Target, Baseplate protein X: MTIYISKEGDQIDDIAYRYYNGMPGAYEAVLKANRGLSSRPHPLEAGVEIQLPPLEPPAETQEINLWD

Starting antibody Fv, with heavy (H:) and light (L:) chains each numbered sequentially: VH: QVQLVESGGGVVRPGRSLRLSCAASGFTLSDNFMNWVRQAPGKGLEWVAYISAKGDIKYYRDSVKGRFTISRDDSKNTLYLQMNSLRTEDTAVYYCARGEGVPYRDGFYYLIMDVWGLGTTVTVSS VL: DIVMTQSPLSLSVTPGEPASISCRSSQSLVLPLGNNHLDWYLQKPGHSPQLLIYLASNRFSGVPDRFSGSGSGTEYTLKISRVEAEDVGVYYCMQITQFPLTFGQGTKLEIK

This is the structural model for those sequences.
Amino acid sequence: MTIYISKEGDQIDDIAYRYYNGMPGAYEAVLKANRGLSSRPHPLEAGVEIQLPPLEPPAETQEINLWD
Amino acid sequence: QVQLVESGGGVVRPGRSLRLSCAASGFTLSDNFMNWVRQAPGKGLEWVAYISAKGDIKYYRDSVKGRFTISRDDSKNTLYLQMNSLRTEDTAVYYCARGEGVPYRDGFYYLIMDVWGLGTTVTVSS
Amino acid sequence: DIVMTQSPLSLSVTPGEPASISCRSSQSLVLPLGNNHLDWYLQKPGHSPQLLIYLASNRFSGVPDRFSGSGSGTEYTLKISRVEAEDVGVYYCMQITQFPLTFGQGTKLEIK
Repeated sequence: MTIYISKEGDQIDDIAYRYYNGMPGAYEAVLKANRGLSSRPHPLEAGVEIQLPPLEPPAETQEINLWD
Repeated sequence: QVQLVESGGGVVRPGRSLRLSCAASGFTLSDNFMNWVRQAPGKGLEWVAYISAKGDIKYYRDSVKGRFTISRDDSKNTLYLQMNSLRTEDTAVYYCARGEGVPYRDGFYYLIMDVWGLGTTVTVSS
Repeated sequence: DIVMTQSPLSLSVTPGEPASISCRSSQSLVLPLGNNHLDWYLQKPGHSPQLLIYLASNRFSGVPDRFSGSGSGTEYTLKISRVEAEDVGVYYCMQITQFPLTFGQGTKLEIK
């Protein structure tokens, strides 16, 4: 588990990509962990606290475990 | 001075419920991520559940998902684990653990489990 | 799930001698911006676990400097340069890269 404090001009998708190395579900996990983050002005101002959780593993097989 | 104390353990039959409490002292719980970790008799550590500082993000190990609920009441400085439909494999000592941030890189803070409670024993047997 | 495998599972050491404990992960614990996301814990007999090492190599506050951690990717090592009687207990590695958070099986350290 990691917390990031934004710098002026940061973008959420860039932060998620840098931290998670492009793992599937990274951007969604960041938005889920940070309620209201997607509605903030973009790009971000400095000092926004962003939670970067451990990722949920991808579904092993989608045809067996339909999550919706 | 900083301390976590679990309570609410006991001996119950399979299918019953227990509610564990974790009382924090010497710090304000509302600033911390929290975890439950358990240890079956003679076995290793097993992570059970996580709750974010705000309490709106929760994760569970698969074997307890749908049966256990982690929650917090920051006004009482207390973490909870509601355990429903208990099974014999849930028998363990249950620890709560505080998540704390340490800086490690350009605006990033790594979370560690720096304070652990004393543990409370749950025994599920028929 | 990321499987964490420790070796040896049991270790008997003469006081003053070194000890070494290995931990292997089924997947890399490296993230691009972070160090290796692996922590080490000690559970002394009759006590709750306590943090020793975080991010593979950083000693937690109050941990003696005879404890050191190293490793990268999928291979990690905890070393005790000179074992003391107070070091007895079970050592666990743990990953925090992916849910569920997972521990190794534990390595029991005893004094000969």

All structures and effects described here come from comparing computed models of the complex, and none has been measured.

## Mutant 1: H:Y109I

H:Y109I is predicted to bind about as tightly as the starting design, which remains the current lead. In CDR-H3, both tyrosine and isoleucine lie against target Ile3 and Ile5 and share a backbone hydrogen bond with Ile3. A branched aliphatic side chain appears to cover this hydrophobic strand as well as a ring does.

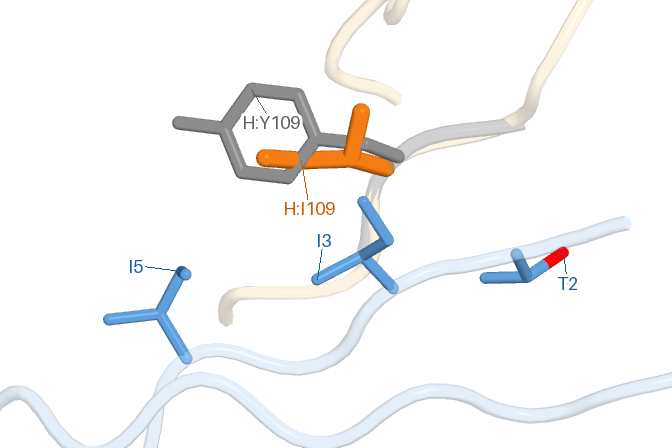
H:Y109I beside target Thr2, Ile3 and Ile5, with the old side chain in gray, the new one in orange and target residues in blue. The close-ups each come from a single predicted structure, whose polar contacts are dashed; some don't hold up in repeat predictions, and the text doesn't count them.

## Mutant 2: H:Y109H/L:H37Y

H:Y109H/L:H37Y leaves predicted binding essentially unchanged. H:His109 keeps the backbone bond and the contact with target Ile5 but no longer covers Ile3. In CDR-L1, L:Tyr37 hydrogen-bonds to target Thr2, which the histidine only grazed. A small loss and a small gain may cancel, or neither may matter.

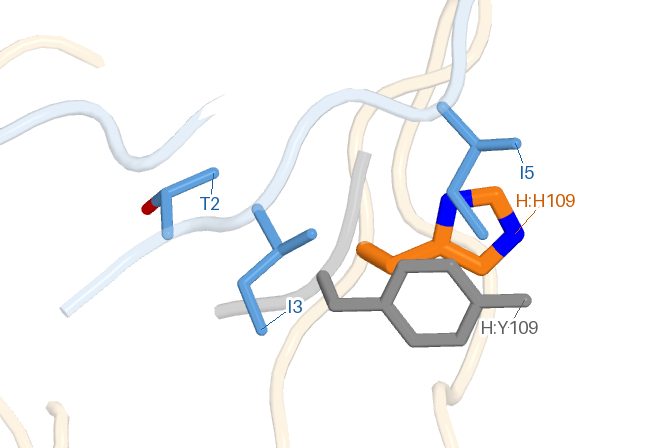
H:Y109H with target Thr2, Ile3 and Ile5.

## Mutant 3: L:L31D

With L:L31D, the Fv is predicted to bind far more tightly, and this mutant becomes the current lead. The local contact does not explain the gain, since leucine and aspartate both rest against target Tyr19 from CDR-L1.

The new contacts arise in CDR-H3. H:Asp106 forms a salt bridge with target Lys7 and a backbone hydrogen bond to Arg18, while H:Phe108 also meets Arg18. Replacing a hydrophobic side chain with a short, charged one may let the whole Fv settle differently on the target.

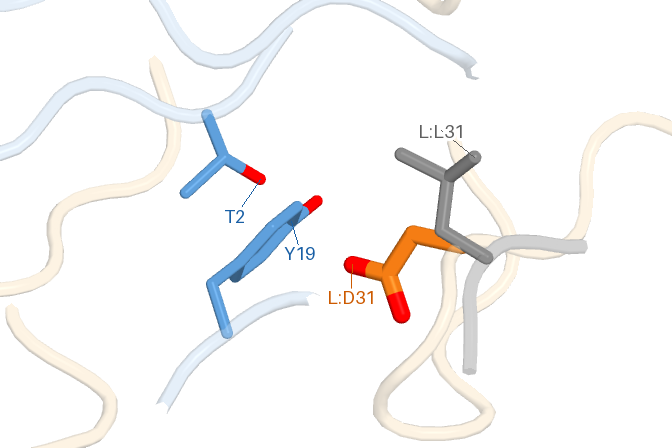
L:L31D near target Thr2 and Tyr19, with the old binder superimposed on the new pose.

## Mutant 4: H:G101K/L:I96G

Tighter binding is predicted for H:G101K/L:I96G, and both substitutions are carried forward. H:Gly101 in CDR-H3 has no consistent partner, whereas the lysine reaches target Ile3 and Ile5, presumably using the hydrocarbon part of its side chain.

In CDR-L3, L:Gly96 gives up side-chain contact with target Met1 but keeps the backbone bond. H:Tyr110 now lies against Met1, and L:His37 trades a hydrogen bond to the Met1 backbone for one to Thr2. Better coverage of the strand and more room at the target's N-terminus are both plausible causes, and this pair cannot separate them.

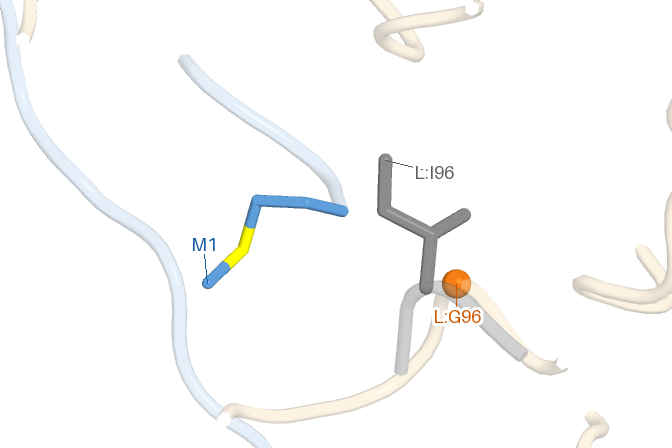
L:I96G next to target Met1.

## Mutant 5: H:F33H

H:F33H makes no appreciable difference to predicted binding. In CDR-H1, the phenylalanine's packing against target Ile3 and Glu49 gives way to a histidine hydrogen bond with Glu49. That glutamate also gains a salt bridge to H:Lys101 but loses its contacts with H:Lys54, which suggests an even exchange.

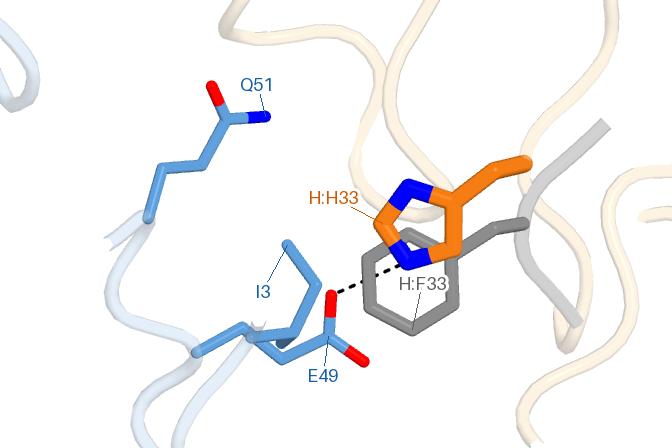
H:F33H among target Ile3, Glu49 and Gln51.

## Mutant 6: H:Y59K/L:L33I

The H:Y59K/L:L33I mutant is predicted to bind much like the current lead. H:Lys59 in CDR-H2 loses the tyrosine's hydrogen bond to the backbone of target Ala33, while L:Ile33 sits against target Tyr19 just as leucine does. The bond to Ala33 seems dispensable, and the conservative CDR-L1 substitution preserves a hydrophobic contact.

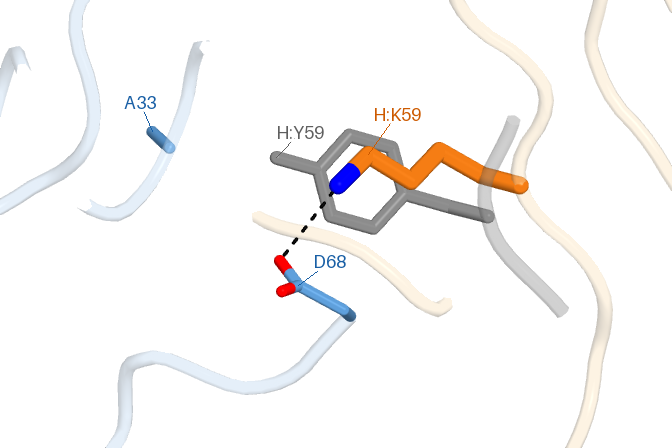
H:Y59K with target Ala33 and Asp68.

## Mutant 7: H:I57T/H:Y59V

Predicted binding holds steady with H:I57T/H:Y59V. These smaller CDR-H2 residues only brush target Gln51, giving up the isoleucine's packing there and the tyrosine's bond to Ala33. Meanwhile H:Ser52 hydrogen-bonds to target Glu49 and H:Asp56 pairs with target Arg40, so the loop may compensate through polar contacts.

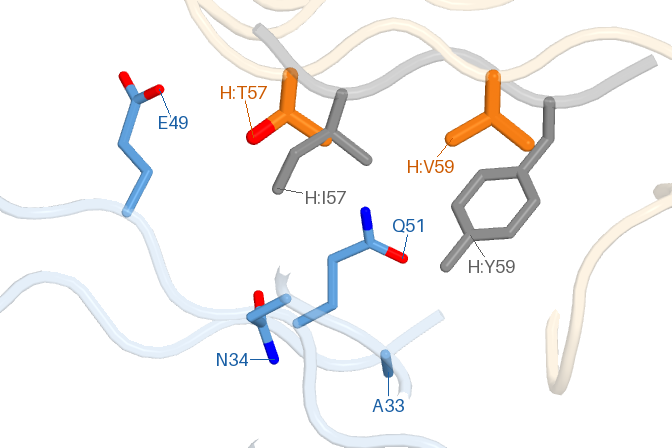
H:I57T/H:Y59V facing target Ala33, Asn34, Glu49 and Gln51.

## Mutant 8: H:G107R/L:D31M

H:G107R/L:D31M is predicted to bind more weakly and is set aside. H:Arg107 keeps the backbone bond to target Ile5, adds hydrogen bonds to the Ile5 and Ser6 backbone, and lies against Tyr4 and Lys7. However, H:Asp106 loses its salt bridge to Lys7, and L:Met31 contacts target Pro54 in place of Tyr19.

Removing the favorable L:Asp31 could account for the decline, as could placing a positive charge beside Lys7. The arginine's extra contacts do not make up for it.

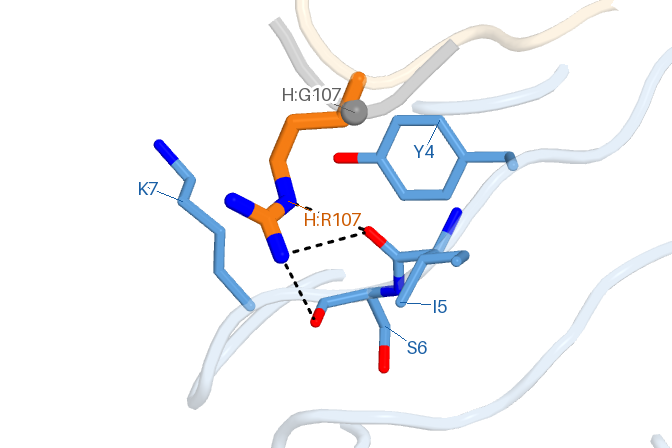
H:G107R along target Tyr4, Ile5, Ser6 and Lys7.

## Mutant 9: H:K54R/L:H37E

For H:K54R/L:H37E, predicted binding is level with the current lead. H:Arg54 in CDR-H2 retains the contacts with target Glu49 and adds a salt bridge to Glu45 and a hydrogen bond to the Gly47 backbone. It also approaches target Arg40, where repulsion may offset those gains. L:Glu37 keeps the hydrogen bond to target Thr2 but loses the histidine's packing against Met1.

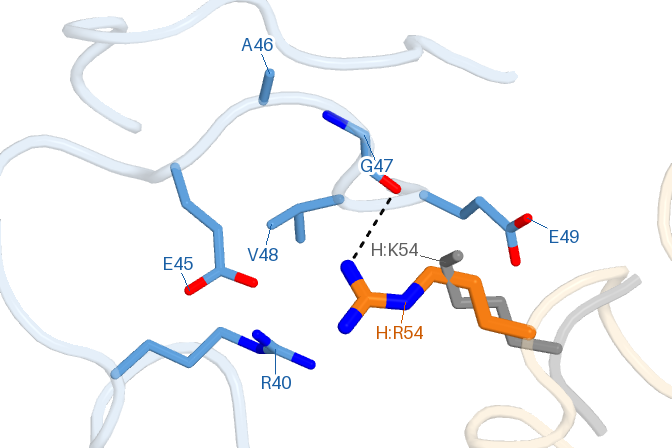
H:K54R near target Arg40, Glu45, Gly47 and Glu49.

## Mutant 10: H:Y109S/L:P32I

Much weaker binding is predicted for H:Y109S/L:P32I. H:Ser109 retains its backbone bond but leaves the side chains of target Ile3 and Ile5, and H:Lys101 loses both as well. In CDR-L1, L:Ile32 still meets target Tyr19 and Tyr20 and reaches Met23, but lacks the proline's backbone hydrogen bond to Asn21. Uncovering the hydrophobic strand is a likely cost, and losing proline's rigidity may add to it.

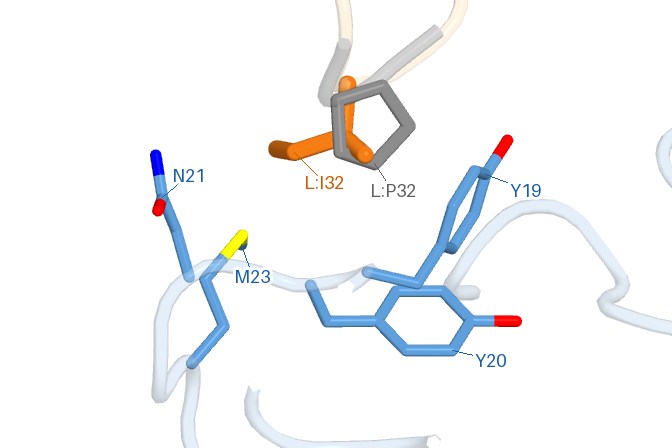
L:P32I beside target Tyr19, Tyr20, Asn21 and Met23.

## Mutant 11: H:F33N/H:Y110I

H:F33N/H:Y110I has no clear effect on predicted binding. H:Asn33 only skims target Ile3 and Glu49, and H:Ile110 largely withdraws from target Met1. Neighbors appear to stand in for the two lost rings: H:Leu111 meets Met1, H:Tyr50 hydrogen-bonds to Glu49, and H:Tyr59 rests against Gln51.

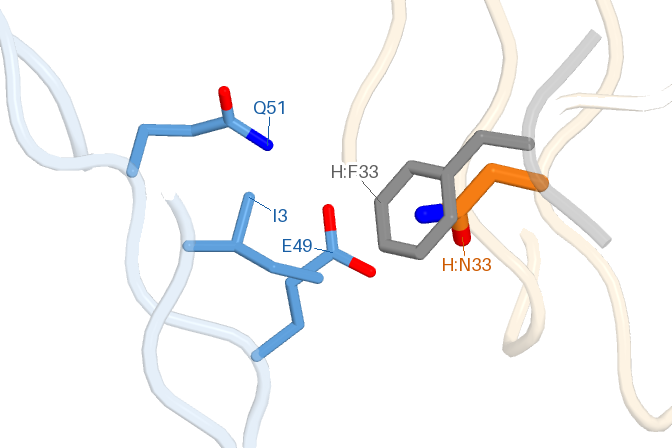
H:F33N with target Ile3, Glu49 and Gln51.

## Mutant 12: H:Y104H/L:P32N

The pair H:Y104H/L:P32N is predicted to bind more weakly than the current lead. H:His104 in CDR-H3 loses both the hydrogen bond and the packing that tyrosine makes with target Thr2. L:Asn32 keeps target Tyr19 but lets go of Tyr20 and Asn21, and the backbone bond between H:Leu111 and target Met1 also disappears. Both the N-terminus and the tyrosine patch lose contacts, so either substitution could be responsible.

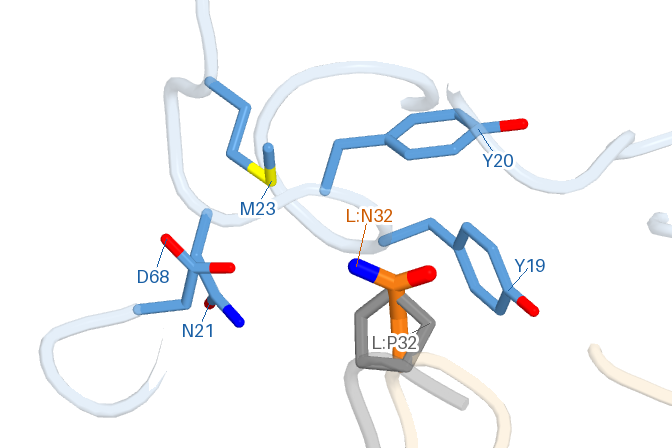
L:P32N with target Tyr19, Tyr20, Asn21, Met23 and Asp68.

## Mutant 13: H:D106M

With H:D106M, predicted binding stays about the same. Methionine replaces the salt bridge to target Lys7 with nonpolar packing on the same residue. Elsewhere, H:Tyr50 meets target Met1 and H:Asp56 pairs with target Arg40. The Lys7 salt bridge thus appears replaceable, and is unlikely to explain the effect of L:L31D by itself.

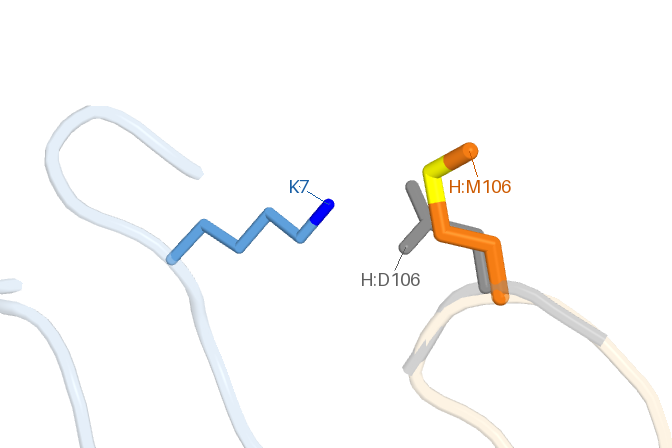
H:D106M next to target Lys7.

## Mutant 14: L:F99W

L:F99W is predicted to bind neither more tightly nor more weakly. Either aromatic residue at this CDR-L3 position lies against target Met1, and the larger ring finds no further partner. The salt bridge from H:Asp56 to target Arg40 appears again, without evident benefit.

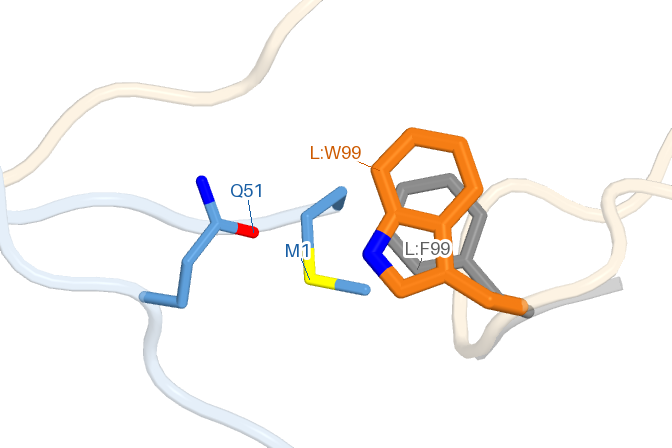
L:F99W near target Met1 and Gln51.

## Mutant 15: L:H37E/L:L101Y

L:H37E/L:L101Y is predicted to bind more tightly and becomes the current lead. L:Leu101 in CDR-L3 makes no lasting contact, while the longer tyrosine both presses against target Met1 and hydrogen-bonds to its backbone. L:Glu37 keeps the bond to target Thr2 and gives up Met1. Elsewhere, H:Asp56 pairs with target Arg40 and H:Tyr104 loses its hydrogen bond to Thr2.

Because L:H37E brings no gain alongside H:K54R, the tyrosine is the likelier contributor, although neither substitution is tested alone.

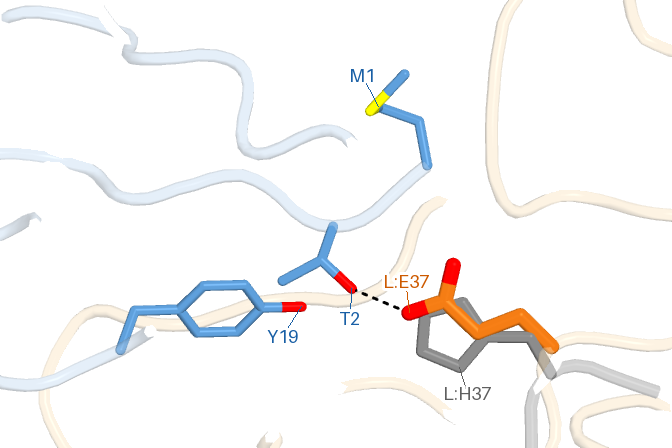
L:H37E with target Met1, Thr2 and Tyr19.

## Mutant 16: L:L33D/L:Y101F

Predicted binding weakens with L:L33D/L:Y101F. L:Phe101 still touches target Met1 but has no hydroxyl to bond to its backbone. L:Asp33 loses most of the leucine's contact with target Tyr19, and H:Ile57 parts from target Asn34. The result fits a role for the hydroxyl, a preference for a hydrophobic residue at L:33, or both.

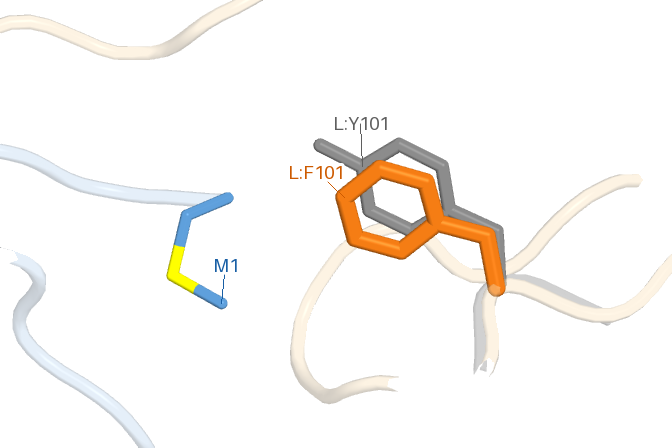
L:Y101F beside target Met1.

## Mutant 17: H:G107F/L:P32T

The H:G107F/L:P32T mutant is expected to bind more weakly than the current lead. H:Phe107 keeps the backbone bond to target Ile5 and lies against Tyr4 and Lys7, while the H:Asp106 salt bridge is lost, as it is with H:Arg107. L:Thr32 stays on target Tyr19 and Tyr20 but exchanges the bond to Asn21 for one to the Tyr19 backbone.

The contacts alone do not clearly explain the decline. Glycine and proline have unusual backbone preferences, so either loop may depend on them for its shape.

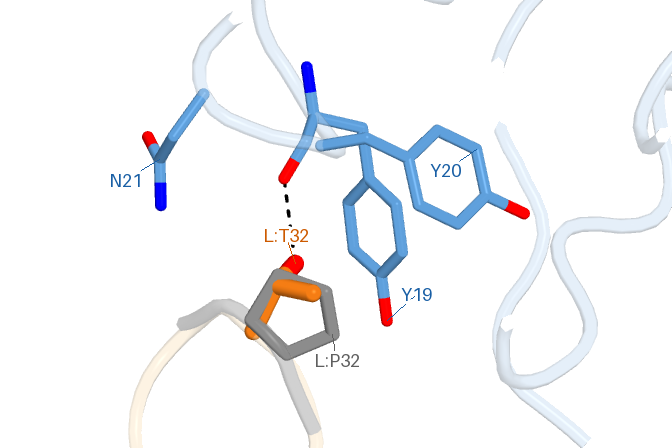
L:P32T facing target Tyr19, Tyr20 and Asn21.

## Mutant 18: H:Y109M/H:L111Y

H:Y109M/H:L111Y is predicted to bind far more weakly. Both CDR-H3 residues keep their backbone bonds, and H:Tyr111 touches target Ile3 as leucine does. H:Met109 holds Ile5 but loses its packing on Ile3, a loss that is tolerated in the H:Y109H mutant.

More changes in CDR-H2, where H:Ala53 and H:Lys54 lose their backbone bonds to target Glu49 and H:Tyr50 no longer rests on Gln51. The bulkier H:Tyr111 may shift the target away from that loop, though the pair does not isolate it.

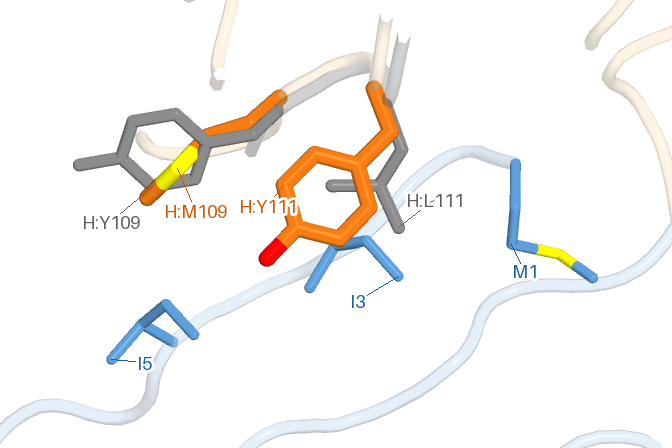
H:Y109M/H:L111Y along target Met1, Ile3 and Ile5.

## The final design

Mutant 15 is the best of the series. It carries H:G101K/L:L31D/L:H37E/L:I96G/L:L101Y, has a confidently modelled interface, and is predicted to bind far more tightly than the starting design.

Final sequence: VH: QVQLVESGGGVVRPGRSLRLSCAASGFTLSDNFMNWVRQAPGKGLEWVAYISAKGDIKYYRDSVKGRFTISRDDSKNTLYLQMNSLRTEDTAVYYCARGEKVPYRDGFYYLIMDVWGLGTTVTVSS VL: DIVMTQSPLSLSVTPGEPASISCRSSQSLVDPLGNNELDWYLQKPGHSPQLLIYLASNRFSGVPDRFSGSGSGTEYTLKISRVEAEDVGVYYCMQGTQFPYTFGQGTKLEIK

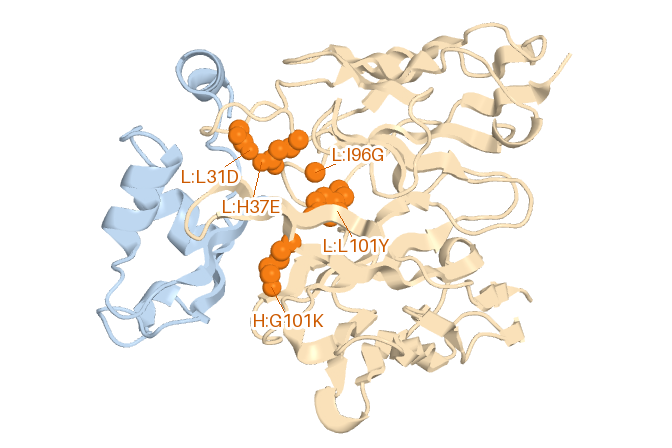
The final complex, with the target in pale blue, the binder in pale orange and side chains that differ from the start as orange spheres.

## What this target wants from a binder

The predictions favor a binder built around the target's N-terminal segment. H:Gly107, H:Tyr109 and H:Leu111 pair their backbones with target Ile5, Ile3 and Met1. The two isoleucines are best covered by side chains with ample nonpolar surface, such as tyrosine or isoleucine at H:109 and lysine at H:101. Around Met1, the favored arrangement has glycine at L:96 and tyrosine at L:101, with a hydrogen-bonding residue at L:37 for Thr2.

At target Tyr19 and Tyr20, the models favor proline at L:32 and an aliphatic residue at L:33. Aspartate at L:31 gives the only large predicted gain traceable to one substitution, apparently by an indirect route. The side chains at H:33, H:54, H:57, H:59, H:106, H:110 and L:99 accept the substitutions tried, and added polar contacts there bring no net predicted gain.

The predictions argue against serine at H:109, bulky residues at H:107, and the H:Y109M/H:L111Y combination. They also disfavor replacing L:Asp31, L:Pro32 or H:Tyr104, placing aspartate at L:33, and removing the L:Tyr101 hydroxyl. Each of these cautions comes from double mutants, so the share of any one substitution remains uncertain.